User: How does this 70-residue minibinder sit on its target, glutathione S-transferase GST-6.0 from Alphaproteobacteria?

Starting design: SEEEKERIIERILELAAPYANGDELAEARRLAQAALRNGNTPDEVKFQVYFHMFRKGLITLEQMRAMLRQ

Target: MKLYSSLGPNPRFIRMFIIEKGLDVERVHIDILTAENRQPDFADKNILGTTPVLELDNGFMLSEIMAIAEYLEETHPDPALIGSTAQERAEVRMWTRRIDLEIAVPMTLGFRGGAGRPMFEPRMDVVGAEGAAELSRMADNRWKWLDAQLEGKDYICQDKFTMADLIAYCFIQFGYTVGWSLPEGTDNLAKFVDRIGERPSSKVWQDSE

Here is the predicted structure of the unmutated complex.
């Protein structure tokens, strides 16, 4: 298998997921800063032009981090990152989708239309500046909501690390990369980020070179 | 390793130096150090530092893109 990867929270999610599975997957770097992922030859890998993309051994091009994660979980069930029973898997999927849609989406749209506008406006539709500020505020309020859900917990759902924790961690790190910081009073998120950040998968950046 | 992290930081600051005074370089160093402690990759650390400089008006978007390619 080959992983076409780049900067960003979604590529980071799959890199960490692969490492947590103990898999050794060849990585191909895509330079999104020069829009390599927007070139016609990349469209053959993903019609949306997004990263990451997992090339399977038979040449099938699999995109969308949730689809990639589900494939890797099904083909490499241990250690379980989604869950071992129908109910555990349902809970992990429910939380992962909550974080993705309620937090990561407005956070990303707010960035692209706000601080990131000079980089993104020439290349895609972005929301207006007022809408971007509202989306960023919505994302911050939803981070505060997640902080409250973490009260007394080491992990978002389950008593162990799952992809729900991984997606939250990756988008917090995205925020740091773009000059965002955790909202005031989110002490549970701060402890959570430190905890996940101690995992070997969060620290194996030297191997990407 | 701490030695490898220092090499990353020095490369980042070498490219930043033409566009920053001593205080701005010190801030860029602190930002790079914090980003490495947070487990960011070298490319993510570069992006965080140079995007910060761009937002502060120290470099243009074209300069930031050129610096990120190195």
């Amino acid at each position: 298998m080959k992983l076409y990867s780049s900067l960003g929270p979604n590529p980071r999610f799959i890199r960490m997921f692969i490492i947590e599975k103990g898999l050794d997957v060849e990585r191909v770097h895509i330079d999104i800063l020069t829009a390599e992922n927007r070139q016609p030859d990349f469209a053959d890998k993903n019609i949306l032009g997004t990263t990451p993309v997992l090339e399977l051994d038979n040449g099938f091009m699999l995109s969308e981090i949730m689809a990639i994660a589900e494939y890797l979980e099904e083909t490499h069930p241990d250690p379980a990152l989604i869950g071992s029973t129908a109910q555990e898997r349902a809970e992990v999927r429910m939380w992962t989708r909550r974080i993705d849609l309620e937090i990561a989406v407005p956070m990303t749209l707010g960035f692209r239309g706000g601080a990131g506008r000079p980089m993104f406006e020439p290349r895609m539709d972005v929301v207006g500046a007022e809408g971007a500020a509202e989306l960023s505020r919505m994302a911050d309020n939803r981070w505060k909501w997640l902080d409250a859900q973490l009260e007394g917990k080491d992990y978002i759902c389950q008593d162990k690390f799952t992809m729900a924790d991984l997606i939250a961690y990756c988008f917090i790190q995205f925020g740091y990369t773009v000059g965002w910081s955790l909202p005031e009073g989110t002490d549970n998120l701060a402890k959570f980020v430190d905890r996940i950040g101690e995992r070997p998968s969060s620290k194996v950046w030297q191997d990407s070179e | 390793s701490e030695e490898e992290k220092e090499r990353i930081i020095e490369r980042i600051l070498e490219l930043a130096a033409p566009y920053a005074n001593g205080d701005e370089l010190a801030e860029a160093r602190r930002l790079a150090q914090a980003a490495l402690r947070n487990g960011n990759t070298p490319d993510e650390v570069k992006f965080q530092v140079y995007f910060h400089m761009f937002r502060k008006g120290l470099i243009t978007l074209e300069q930031m893109r050129a610096m990120l390619r190195q």

Reply: The binder's third helix lies across the site. Its Glu44 forms salt bridges with target Arg12 and Arg15, while its Phe47, Phe51 and Phe54 meet a largely nonpolar surface. The fourth helix rests on target Leu33, Pro118 and Met119, and the first helix and the loop before the third touch target Trp205. All structures and binding changes here are computed, not measured.

User: Should aspartate in place of binder Phe51 be considered a gain-of-binding mutation?

Reply: No, it is predicted to lose a great deal of binding. Phe51 nestles among target Phe111, Ala115, Met119 and Val178, and with aspartate the binder cannot be placed reliably. A short, charged side chain probably suits this greasy pocket poorly.

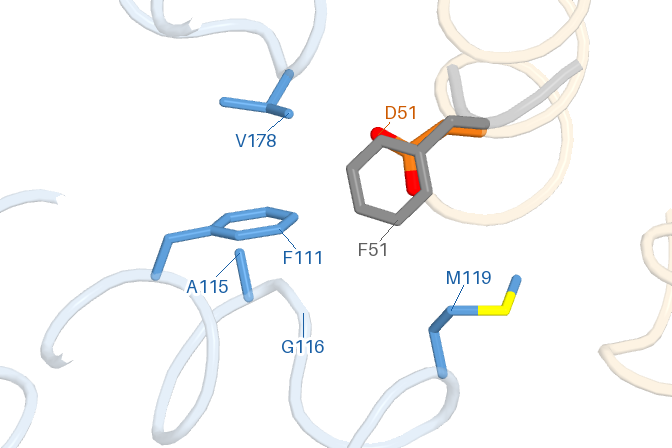
Aspartate (orange) in place of Phe51 (gray), with target Phe111, Ala115, Met119 and Val178 in blue. In every panel, a dashed line is a polar contact in that particular model; a bond that most other predictions lack is treated as absent in the text.

User: Is glutamine in place of Leu36, with histidine in place of Arg69, a gain, a loss or neutral?

Reply: Neutral, as predicted against the start. Position 36, in the second helix, gives up a faint contact with target Trp205. His69, in the fourth, hydrogen-bonds to target Asp31, where arginine only grazes target Thr34. Neither mutation is kept.

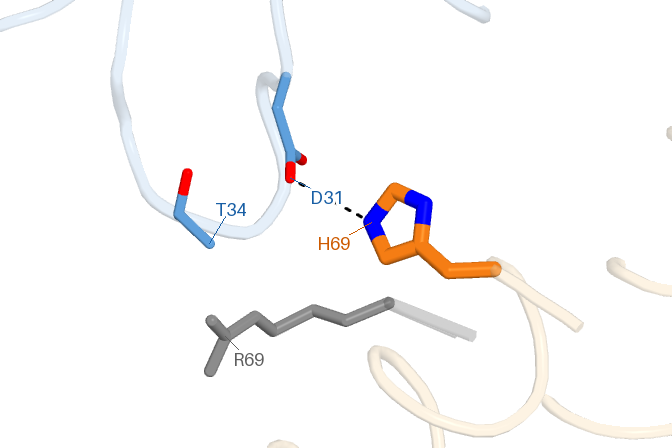
Histidine in place of Arg69, with target Asp31 and Thr34.

User: Do methionines in place of Thr41 and Phe51 strengthen or weaken the complex?

Reply: They are predicted to weaken it. Met41, in the loop, keeps target Trp205 and adds target Arg15, but Met51 holds only Phe111 and Met119 of the target pocket. Poorer filling may be the cause, though the two mutations are not separated.

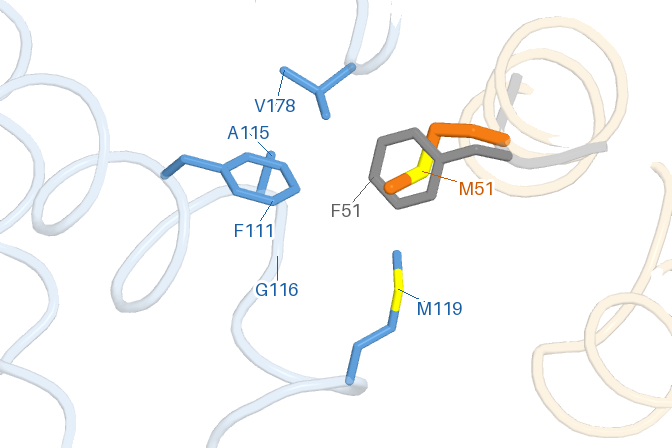
Methionine in place of Phe51, with target Phe111, Ala115, Met119 and Val178.

User: Does glutamine in place of Phe47 gain binding?

Reply: No, the predicted loss is large. The ring lies against target Leu33, Met119 and Thr177, and the glutamine design finds no dependable binding position. A polar amide probably cannot replace that broad hydrophobic contact.

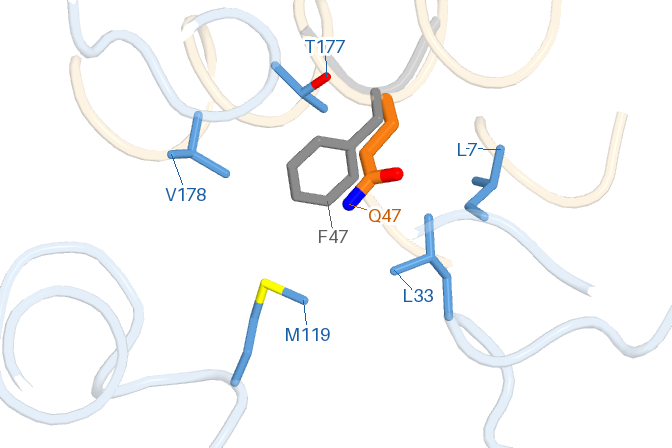
Glutamine in place of Phe47, with target Leu7, Leu33, Met119 and Thr177.

User: How would you label methionine in place of Arg69?

Reply: Neutral for predicted binding. Methionine settles against target Thr34, which arginine only brushes, but the closer contact seems to add little. The start remains the best design so far.

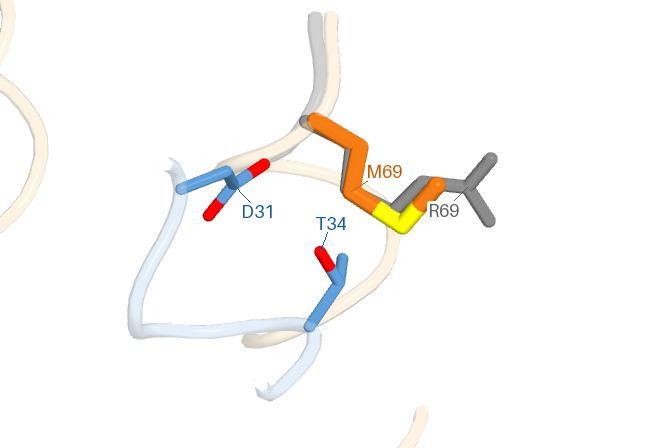
Methionine in place of Arg69, with target Asp31 and Thr34.

User: Does tryptophan in place of Asn40 strengthen or weaken the complex?

Reply: It is predicted to do neither. The loop asparagine skims the target, whereas tryptophan hydrogen-bonds to target Gln173 and lies against it, Tyr176 and Thr177. The contacts do not explain why this brings no benefit.

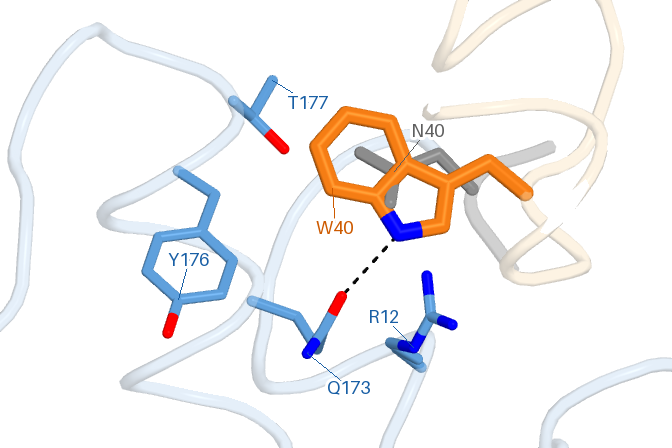
Tryptophan in place of Asn40, with target Gln173, Tyr176 and Thr177.

User: Is asparagine in place of Phe54 a gain-of-binding mutation?

Reply: No, computed binding is about the same. The ring's contact with target Pro118 disappears, while binder Leu61 picks up target Met119. Either the lost contact matters little or the new one compensates.

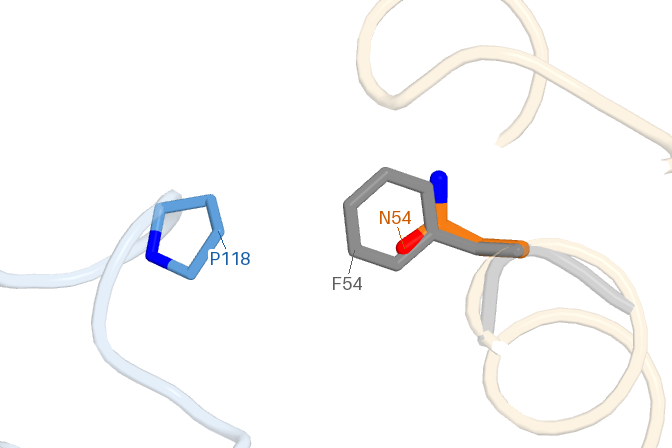
Asparagine in place of Phe54, with target Pro118.

User: Gain, loss or neutral for leucine in place of Phe51 with aspartate in place of Arg65?

Reply: A large predicted loss, with no trustworthy placement of the binder. Arg65, in the fourth helix, sits near the like charge of target Arg123, so aspartate might seem helpful. Removing the ring from the pocket is the likelier cause, though neither mutation is tested alone.

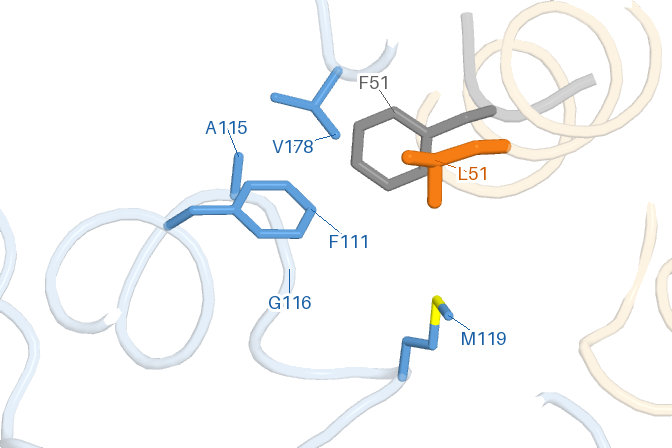
Leucine in place of Phe51, with target Phe111, Ala115, Met119 and Val178.

User: Does tyrosine in place of Leu61 tighten or loosen the complex?

Reply: Neither, in the prediction. Leu61, in the fourth helix, rests on target Pro118. Tyrosine also reaches target Met119, without evident advantage.

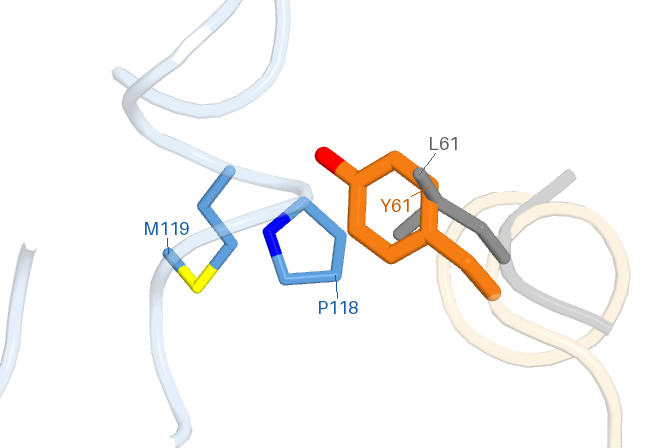
Tyrosine in place of Leu61, with target Pro118 and Met119.

User: Should histidine in place of Phe51 count as a gain?

Reply: No, it is predicted to lose binding relative to the start. Histidine only grazes the target pocket that phenylalanine fills. A ring alone appears insufficient when it is smaller and more polar.

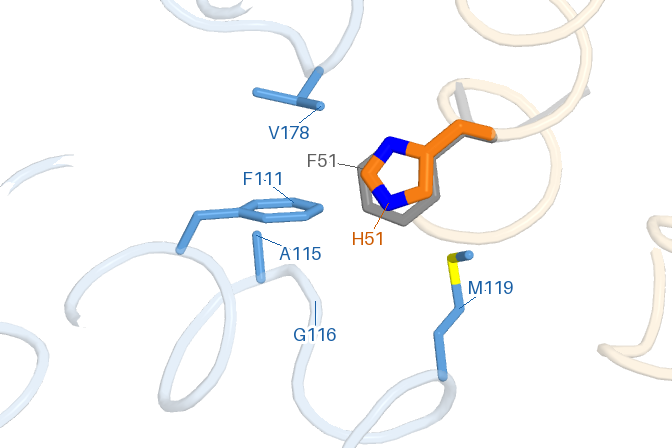
Histidine in place of Phe51, with target Phe111, Ala115, Met119 and Val178.

User: Which label fits arginine in place of Asn38?

Reply: A predicted gain, making this the best design so far. In the second helix, a backbone hydrogen bond to target Gln173 gives way to packing against target Tyr176. Arginine's long chain and flat, charged tip often suit aromatic rings, which may explain the improvement.

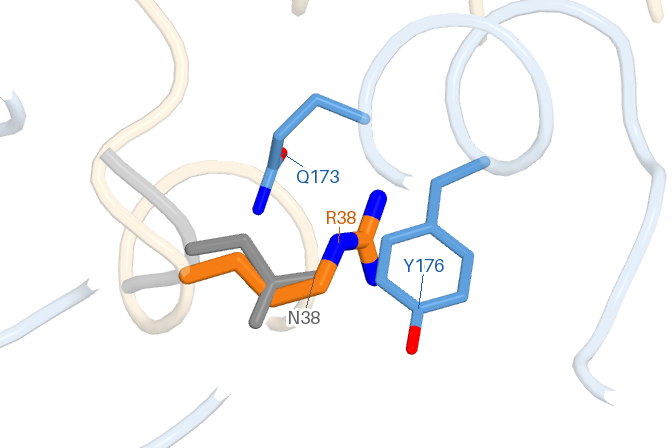
Arginine in place of Asn38, with target Gln173 and Tyr176.

User: With Arg38 kept, does methionine in place of Pro42 strengthen or weaken the complex?

Reply: Neither, as modelled. Pro42, at the start of the third helix, sits against target Trp205 and Glu209, while methionine only brushes Trp205. Binder Arg65 gains a hydrogen bond to the backbone of target Leu33, perhaps offsetting that. Proline stays.

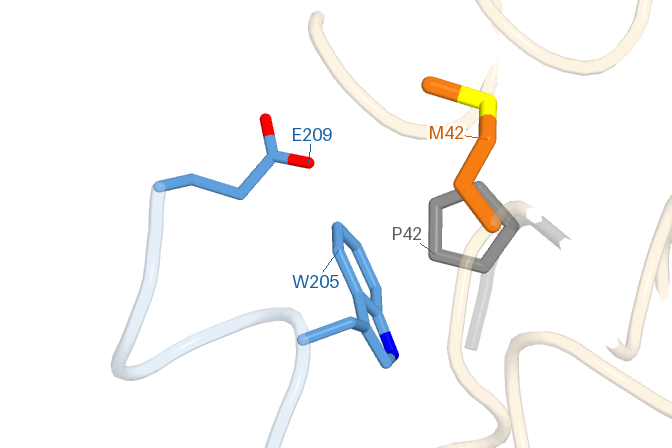
Methionine in place of Pro42, with target Trp205 and Glu209.

User: Does phenylalanine in place of Gln48, with lysine in place of Arg65, gain binding?

Reply: No, predicted binding is neutral, and neither is kept. Phe48, in the third helix, meets target Thr177 as glutamine does. Lys65 avoids the close approach to target Arg123 but hardly reaches target Leu33. Binder Asn40 adds a backbone hydrogen bond to target Trp205.

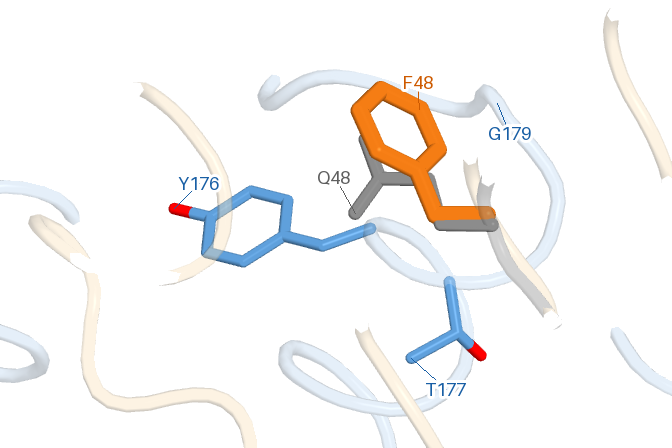
Phenylalanine in place of Gln48, with target Tyr176, Thr177 and Gly179.

User: Is arginine in place of Asp43 a gain, a loss or neutral?

Reply: A predicted gain, carried forward with Arg38. Asp43, in the third helix, only skims target Leu7. Arginine lies against target His29 and Glu209, hydrogen-bonding to His29 and the backbone of target Ser208, while its own backbone bonds to that of Glu209. Binder Arg38 also engages target Gln173, and binder Thr41 bonds to the Glu209 backbone. The longer, positive side chain plausibly helps secure the target's acidic tail.

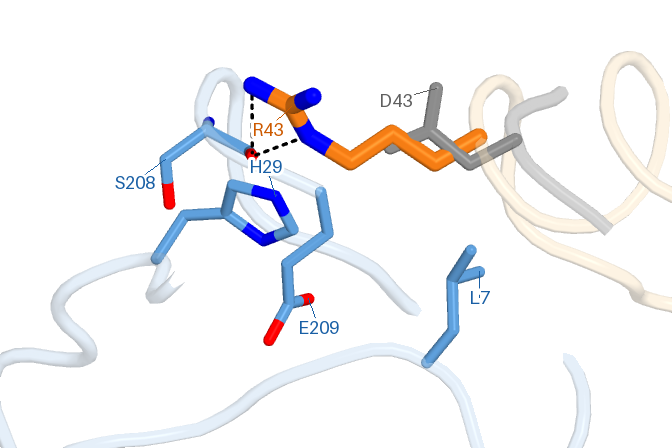
Arginine in place of Asp43, with target Leu7, His29, Ser208 and Glu209.

User: Do threonine in place of Gln48 and tyrosine in place of Arg65 strengthen or weaken the complex?

Reply: They are predicted to strengthen it, and both join the best design so far. Thr48 keeps the contact with target Thr177. Where Arg65 bonds to the backbone of target Leu33, tyrosine leans on that leucine and hydrogen-bonds to target Arg123, although binder Phe47 loses its Leu33 contact. An uncharged ring with a hydroxyl seems suited to these neighbours, but the credit belongs to the pair.

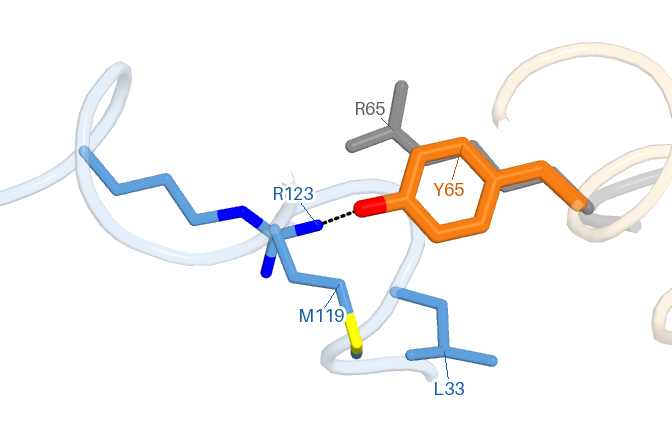
Tyrosine in place of Arg65, with target Leu33, Met119 and Arg123.

User: Should proline in place of Leu68 be considered a gain?

Reply: No, expected binding is about the same. Position 68 largely lets go of target Leu33, while binder Phe47 regains it and binder Tyr65 adds target Met119. Proline usually disrupts helices but may be tolerated this near the chain's end. Leucine stays.

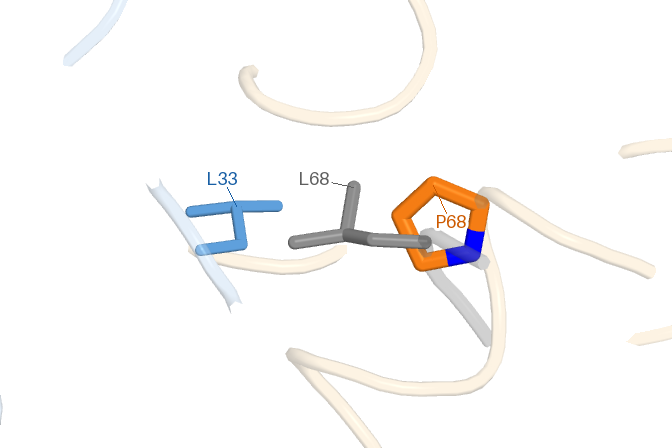
Proline in place of Leu68, with target Leu33.

User: What label does isoleucine in place of Leu61 get?

Reply: Neutral in the prediction, so it is not kept. Isoleucine retains target Pro118 and adds target Met119. As with tyrosine here, the extra contact seems to count for little.

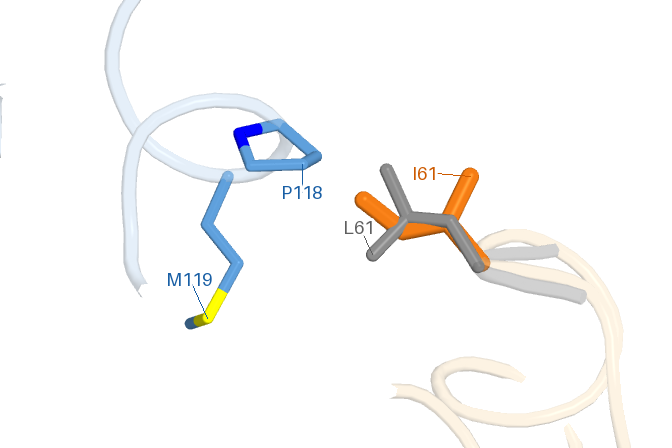
Isoleucine in place of Leu61, with target Pro118 and Met119.

User: Do valine in place of Asn40 and isoleucine in place of Glu44 strengthen or weaken the complex?

Reply: They are predicted to weaken it greatly. Ile44 touches target Thr177 but gives up target Leu7 and the salt bridges to Arg12 and Arg15. Val40 loses asparagine's hydrogen bond to target Gln173. Binder Arg43, Phe47 and Thr48 also shed contacts, though Arg43 gains target Leu7. Leaving the target arginines without their partner is probably the main cost, but the mutations are not separated.

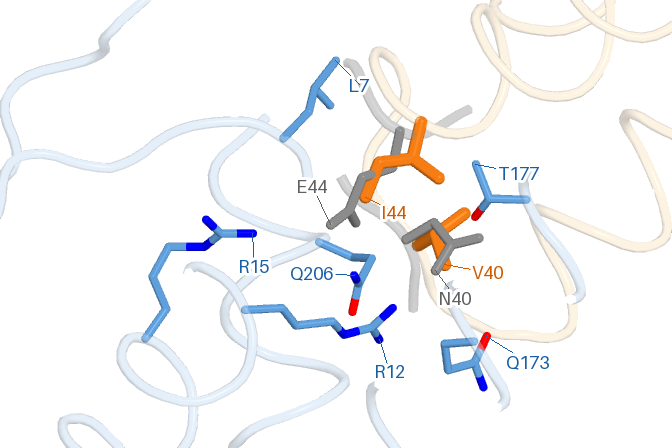
Isoleucine in place of Glu44 and valine in place of Asn40, with target Leu7, Arg12, Arg15, Gln173 and Thr177.

User: Which design is best overall?

Reply: The one with arginines in place of Asn38 and Asp43, threonine in place of Gln48 and tyrosine in place of Arg65. It is predicted to bind far better than the start, with a confidently modelled interface.

Its sequence: SEEEKERIIERILELAAPYANGDELAEARRLAQAALRRGNTPREVKFTVYFHMFRKGLITLEQMYAMLRQ

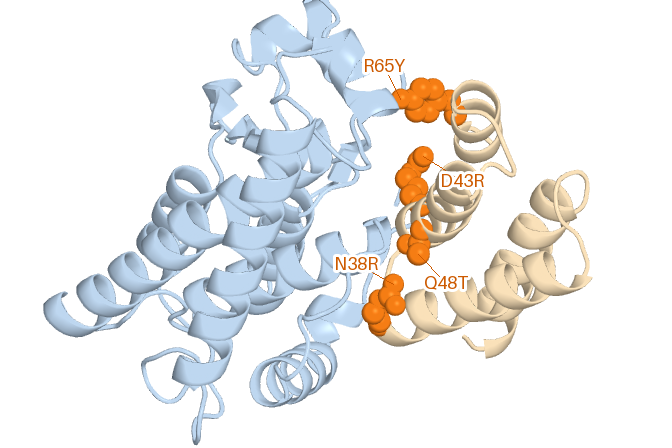
The whole final complex, with the target pale blue, the binder pale orange and side chains that differ from the start as orange spheres.

User: What does this target want from a binder?

Reply: The predictions favor large hydrophobic rings at binder positions 47 and 51, around target Met119, and probably an acid at 44 facing target Arg12 and Arg15. Around that core, they favor arginine at 38 against target Gln173 and Tyr176, and arginine at 43 between target His29 and the tail. Tyrosine at 65, beside target Leu33 and Arg123, is favored together with threonine at 48.

Binder positions 42, 54, 61, 68 and 69 tolerate the mutations tried, and extra contacts at 40, 61 or 69 bring no predicted gain by themselves. The changes to avoid are smaller or more polar side chains at 47 and 51, and making 40 and 44 hydrophobic together.